Nanobody design against a DUF4258 domain-containing protein

Target sequence: MIVESIRLRRKIKEKIETKHSITLIEIEKVLLENNPKFRKAKDCFIGMGLWKRHLTIFFNYNAKVKEAGIITAYPSSKWQIKLYKQMK

Starting nanobody (both chains numbered sequentially): QVQLVESGGGSVQAGGSLRLSCAASGTTGYISEWGWFRQAPGKEREGVAALLVFFGKRYYADSVKGRFTVSLDNAKNTVYLQMNSLKPEDTALYYCAAIVLRIISEDDRDPNYYWGQGTQVTVSA

Backbone model:
Amino acid sequence: MIVESIRLRRKIKEKIETKHSITLIEIEKVLLENNPKFRKAKDCFIGMGLWKRHLTIFFNYNAKVKEAGIITAYPSSKWQIKLYKQMK
Amino acid sequence: QVQLVESGGGSVQAGGSLRLSCAASGTTGYISEWGWFRQAPGKEREGVAALLVFFGKRYYADSVKGRFTVSLDNAKNTVYLQMNSLKPEDTALYYCAAIVLRIISEDDRDPNYYWGQGTQVTVSA
Repeated sequence: MIVESIRLRRKIKEKIETKHSITLIEIEKVLLENNPKFRKAKDCFIGMGLWKRHLTIFFNYNAKVKEAGIITAYPSSKWQIKLYKQMK
Repeated sequence: QVQLVESGGGSVQAGGSLRLSCAASGTTGYISEWGWFRQAPGKEREGVAALLVFFGKRYYADSVKGRFTVSLDNAKNTVYLQMNSLKPEDTALYYCAAIVLRIISEDDRDPNYYWGQGTQVTVSA
């Protein structure tokens, strides 16, 4: 999976900034540049990666334009970090 | 809201077994991760076992591998920790934790971390 752009709706942006101090720049660095690892969940996708800190990001993916529509993001748990290190 | 309640703690002799349970109630979303943690007196809390639900992946601390097993009953929204071949060094207060993705809308989830109050496990020589 390749992510080329991020769609981040205002309500979601405000929530994750308020709750976790996560910015659009962090999401972009994780999903577009810094060796993200992806998995399909039940009805969406999960991206994990490290830029300044390790994030877990849930998103909808539009394969036609390679766009990730952000559902939520939060700092990864230690077990998610361990999983990331074991993934190809 | 979401509450996690541990049970199954108690006292047992070394070599014995216990099964801890953690029941989640008040959930309106997906539980993406379950964790078991423990804290012995004078020590920091440590992760013991985890179940990463969306990845189907289980993790164990090195000190408990081969002796402890985490499992999930989706119908009861309950995670278990089977503890076999218990040692005195397993004596601790055991906590359940979960990451819950609350459904806000089709395109919005609200992740929160929840902790139980803990259940005491005491292993005598």

All structures were computer models, and every effect on binding was predicted from them rather than measured.

Mutant 1. Once S32R was made, the binder was predicted to grip the target far more loosely than the incumbent, at this point the starting design. S32, in CDR1, had only grazed target Y74, and with arginine there the model could not place the binder reliably. A long, charged side chain may have been too much for this spot beside an aromatic surface. The change was dropped.

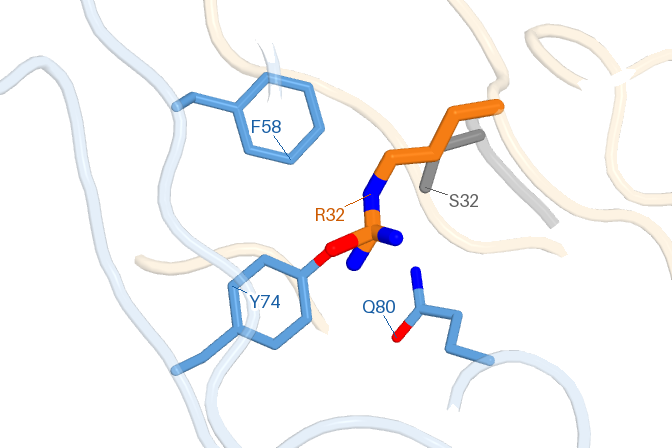
S32R near target F58, Y74 and Q80, with the old side chain in gray, the new one in orange and target residues in blue. Each close-up shows one of several predicted models, with close polar atoms joined by dashes; only those that persist from model to model count as bonds in the text.

Mutant 2. Adding R109E to the binder was expected to make binding much weaker. In CDR3, R109 had formed a salt bridge with target D43, lain against I71 and T72, and hydrogen-bonded through its backbone to K15 and T72. The mutant gave no dependable complex. Glutamate would have brought a negative charge toward D43 and offered less nonpolar surface, either of which could account for the loss. R109 stayed.

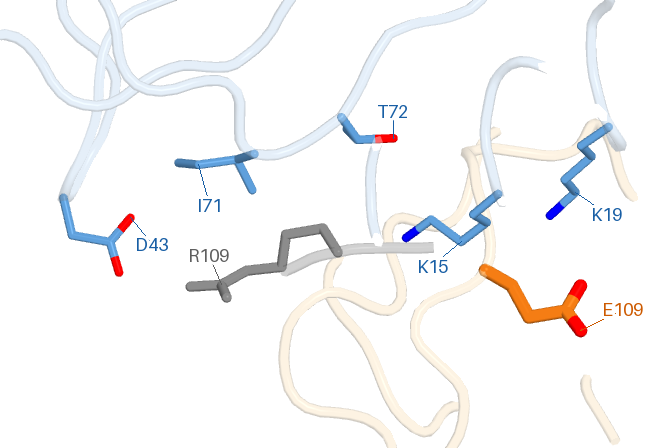
R109E overlaid on the incumbent's pose, with target K15, K19, D43, I71 and T72.

Mutant 3. Per the model, Y30K probably left recognition of the target intact. Y30 in CDR1 had brushed target K42 and D43, and the lysine made only glancing contact with D43. Elsewhere, binder K57 settled against target L83, while binder R109 lost its salt bridge to D43, a hint that this bridge was dispensable. With no clear gain, the incumbent was retained.

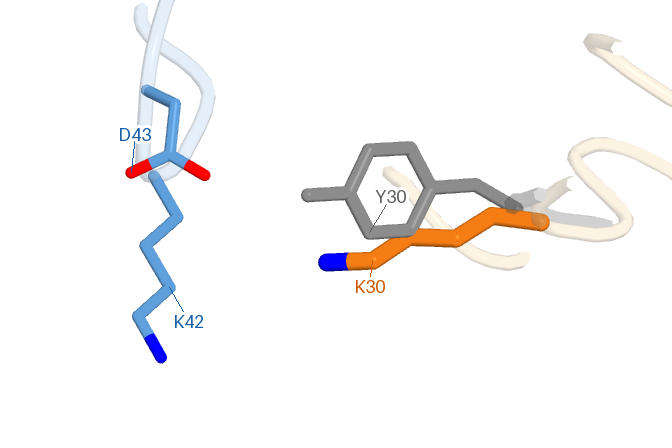
Y30K beside target K42 and D43.

Mutant 4. D110N gave a binder predicted to bind the target far worse. D110 in CDR3 had been paired with target K19 in a salt bridge, and no trustworthy pose emerged without it. Asparagine is nearly the same size as aspartate but neutral, so the result suggested that the negative charge itself mattered. D110 was kept.

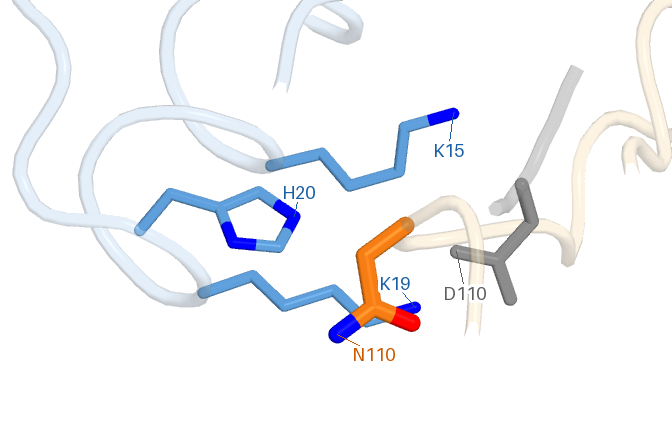
D110N overlaid on the incumbent's pose, with target K15, K19 and H20.

Mutant 5. With E33Y in place, the modelled grip on the target was much looser than the incumbent's. E33 in CDR1 had hydrogen-bonded to target S77 and rested against W79, whereas the tyrosine mutant had no well-defined binding position. The rigid ring probably could not reproduce that hydrogen bond in the space beside W79. The change was discarded.

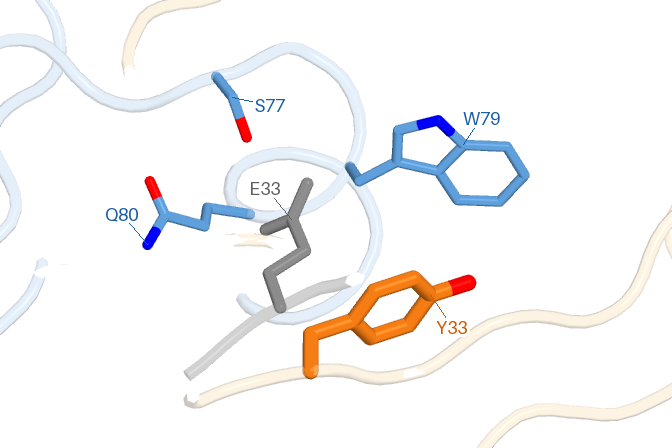
E33Y with target S77, W79 and Q80.

Mutant 6. Introducing F55V was predicted to weaken binding. F55 in CDR2 had spread across target R39, I46, M48 and L83. Valine still reached R39 and L83, but not I46 or M48. The neighboring binder F54 left target F58 and met Q80 and L83, and binder E33 gained a hydrogen bond to Q80. These adjustments apparently did not make up for a side chain too short to cover the hydrophobic patch, and F55 remained.

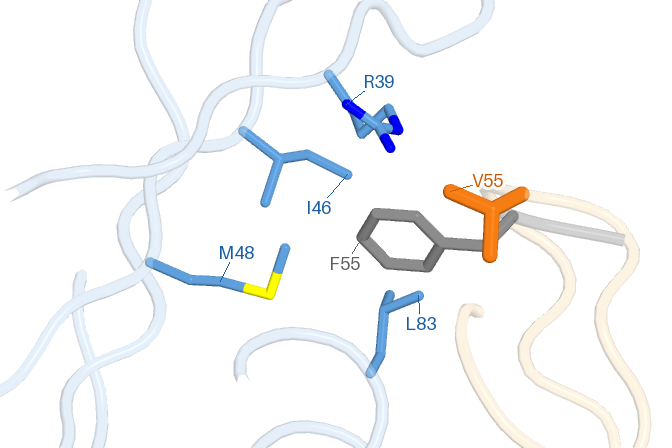
F55V against target R39, I46, M48 and L83.

Mutant 7. According to the model, L101F/N112Y/Y113H probably impaired recognition severely. Among these CDR3 residues, L101 had leaned on target F58, N112 had hydrogen-bonded to K19, and Y113 had only skimmed S77. The mutant could not be docked with any certainty. Crowding at F58 or disruption near K19 was plausible, but the changes came together and none could be singled out. All were dropped.

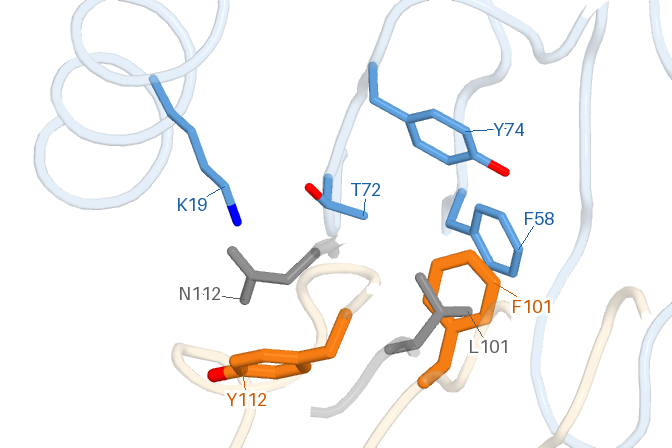
L101F/N112Y with target K19, F58, T72 and Y74.

Mutant 8. R109Y made the binder bind the target better in the prediction. Tyrosine preserved the backbone hydrogen bonds to target K15 and T72 and the contacts with I71 and T72. It gave up the salt bridge to D43 but reached C44 and F58, and binder K57 came to rest on target L83. Taken with R109E, this suggested that the site valued a large side chain with ample nonpolar surface more than a positive charge. The mutant became the incumbent.

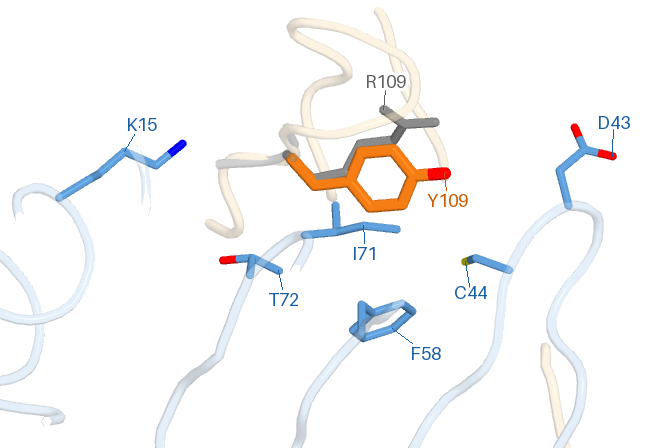
R109Y among target K15, D43, C44, F58, I71 and T72.

Mutant 9. Once D107Y was added, the binder was expected to hold the target about as tightly as the incumbent did. D107 in CDR3 had hydrogen-bonded to target N60, and tyrosine lay against R9 instead. An aromatic ring can sit favorably along an arginine, so one interaction may simply have replaced another of similar worth. The change was not carried forward.

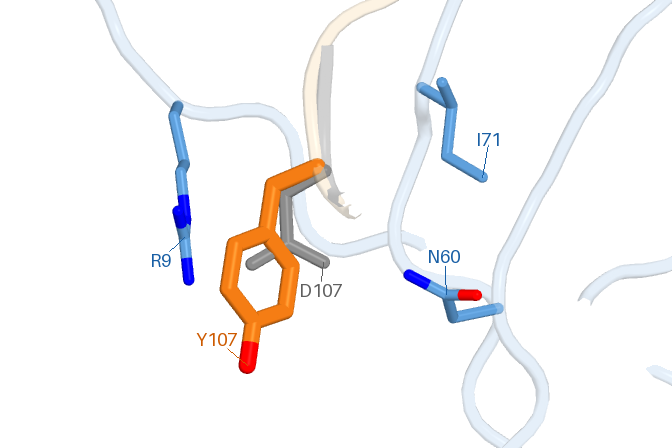
D107Y with target R9, N60 and I71.

Mutant 10. Adding F55Y/Y59R/D108G was predicted to make binding far weaker. The binder shifted on the target. Y55 left the hydrophobic patch that F55 had covered, meeting target K37 and hydrogen-bonding to target H54. Y59 in CDR2 had lain along target W79, K82, L83 and Q86, with hydrogen bonds to Q86 and the L83 backbone, whereas R59 contacted only M87. D108 in CDR3 had touched target I12 and formed a salt bridge with K15, and glycine made no lasting contact. Binder E33 also lost target S77, and binder L52 lost W79, with both moving to target Y84. Several anchors went at once, so the blame could not be divided, and the incumbent stood.

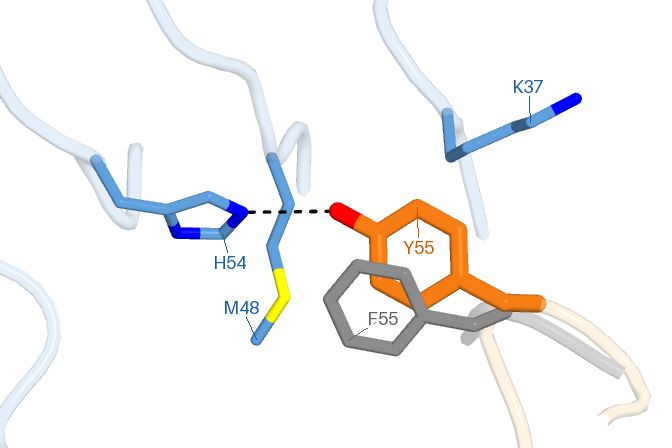
F55Y with target K37, M48 and H54, the old binder overlaid on the new pose.

Mutant 11. Per the model, S32P probably enhanced recognition of the target. Where serine had only grazed target Y74, proline sat against F58, and binder F55 extended its contacts to target M87. Proline is compact and nonpolar, which could explain why it suited a site where arginine had fared so poorly. It may also have steadied CDR1 by restricting the backbone. S32P joined R109Y in the new incumbent.

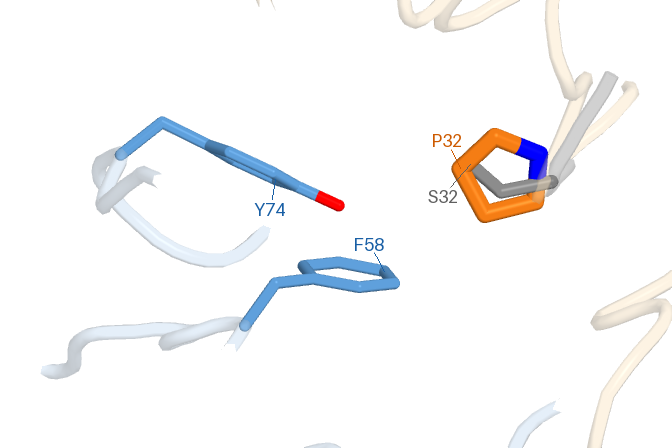
S32P beside target F58 and Y74.

Mutant 12. P32E/A50L/Y109R left the binder with much worse predicted binding. P32 had contacted target F58, A50 in CDR2 had sat against W79, and Y109 had lain against C44, F58, I71 and T72. No reliable complex was obtained. The mutant undid both earlier gains, but the starting design had bound with R109 in the model, so that reversal alone seemed an unlikely explanation. A charge beside F58 or extra bulk against W79 may have contributed, though neither change was tested alone. The incumbent was unchanged.

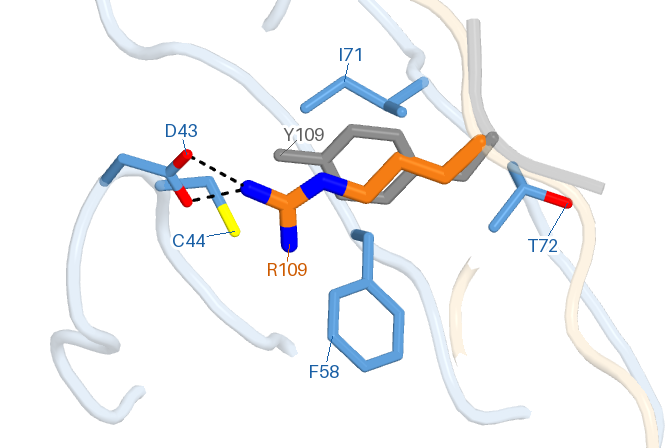
Y109R with target D43, C44, F58, I71 and T72.

Mutant 13. With Y30L/D107N/P111A, the binder was predicted to grip the target more tightly than the incumbent. Y30, which in the incumbent hydrogen-bonded to target D43, gave way to a leucine against F58. N107 kept the hydrogen bond to target N60 and the backbone hydrogen bond to R9. A111 in CDR3 retained proline's backbone hydrogen bond to target K19 and its contact with Y74, but lost T72.

Nearby, binder L101 picked up target T72, binder E33 lay against W79, and the backbone of binder E106 switched its hydrogen bond from N60 to R9. Binder F54 lost target F58, and binder D108 lost a salt bridge to K11. Leucine's nonpolar contact was an attractive explanation for the gain, but no mutant isolated it. All three changes were carried forward.

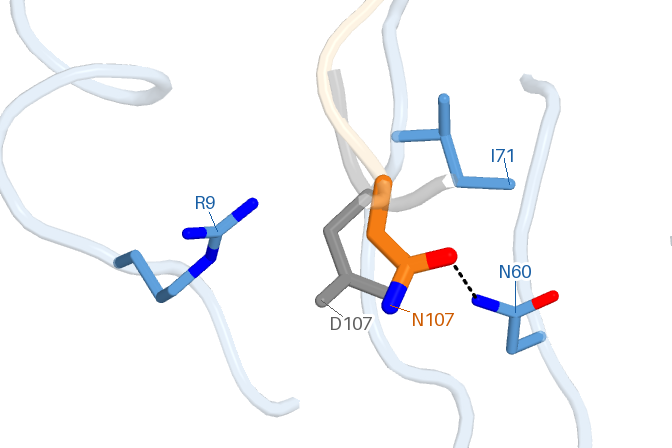
D107N with target R9, N60 and I71.

Mutant 14. Adding F54Y was expected to make essentially no difference to binding. Both rings at this CDR2 position lay against target A41 and I46. The added hydroxyl found no evident partner and seemed to cost nothing. F54 was retained.

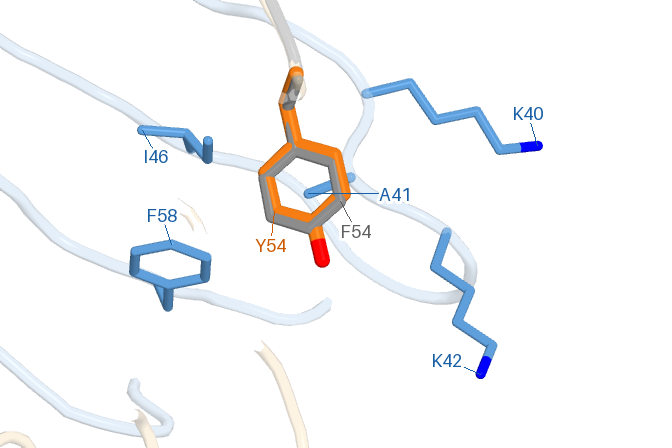
F54Y with target K40, A41, K42, I46 and F58.

Mutant 15. In the model, K57T probably preserved recognition of the target. Lysine and threonine at this CDR2 position both touched target L83, which suggested that the contact needed only a little nonpolar surface and did not depend on charge. K57 stayed.

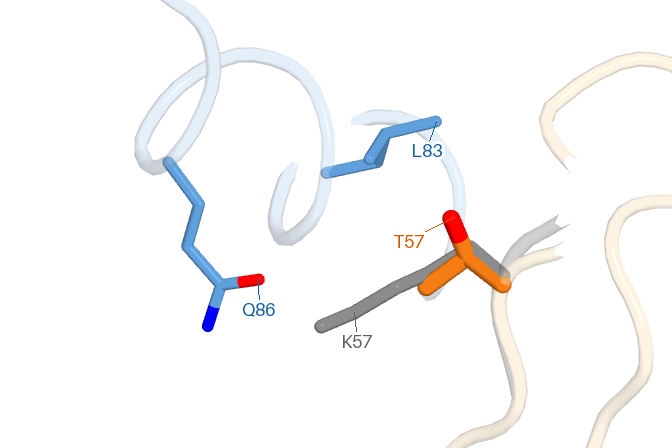
K57T near target L83 and Q86.

Mutant 16. N112D made the binder bind the target about the same, by prediction. The hydrogen bond from N112 to target K19 became a salt bridge. Binder D110 already paired with that lysine, so a further negative charge may have had little to add. The change was not adopted.

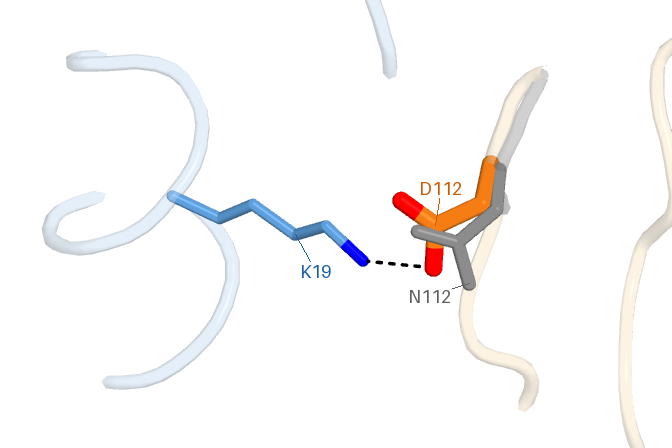
N112D facing target K19.

The best design overall was mutant 13, carrying Y30L/S32P/D107N/R109Y/P111A. It was predicted to bind far better than the starting nanobody, and its interface was modelled with confidence.

Final sequence: QVQLVESGGGSVQAGGSLRLSCAASGTTGLIPEWGWFRQAPGKEREGVAALLVFFGKRYYADSVKGRFTVSLDNAKNTVYLQMNSLKPEDTALYYCAAIVLRIISENDYDANYYWGQGTQVTVSA

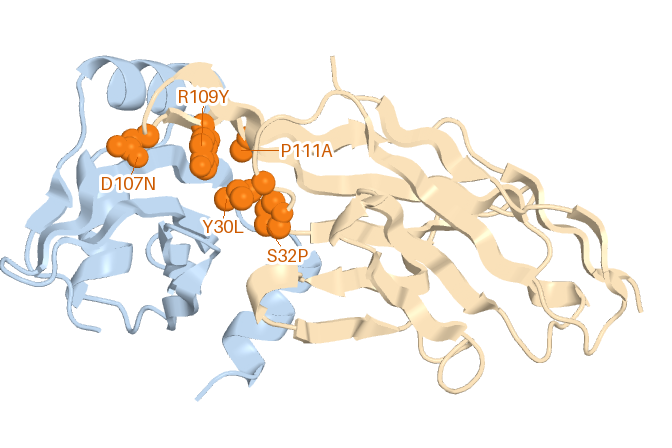
The final complex, with the target in pale blue, the binder in pale orange and the side chains that differ from the start as orange spheres.

The predictions favored a binder that covered the target's hydrophobic surfaces while keeping specific polar anchors. Binder F55 spanned target I46, M48, L83 and M87, and did better than the shorter valine. Binder A50, L52 and Y59 gathered around the target helix bearing W79 and L83, with binder E33 hydrogen-bonding to target S77. Target F58 was met by aliphatic side chains, binder L30, P32 and L101, although only the proline's benefit was shown separately. At binder position 109, tyrosine was preferred beside target I71 and T72. Target K19 called for a negative charge at binder position 110, and binder D108 paired with target K15.

The model was more tolerant at binder positions 54, 57, 107 and 112, where the single changes tried had little effect. It disfavored arginine at 32, tyrosine at 33, a small side chain at 55, an acidic one at 109 and loss of the charge at 110.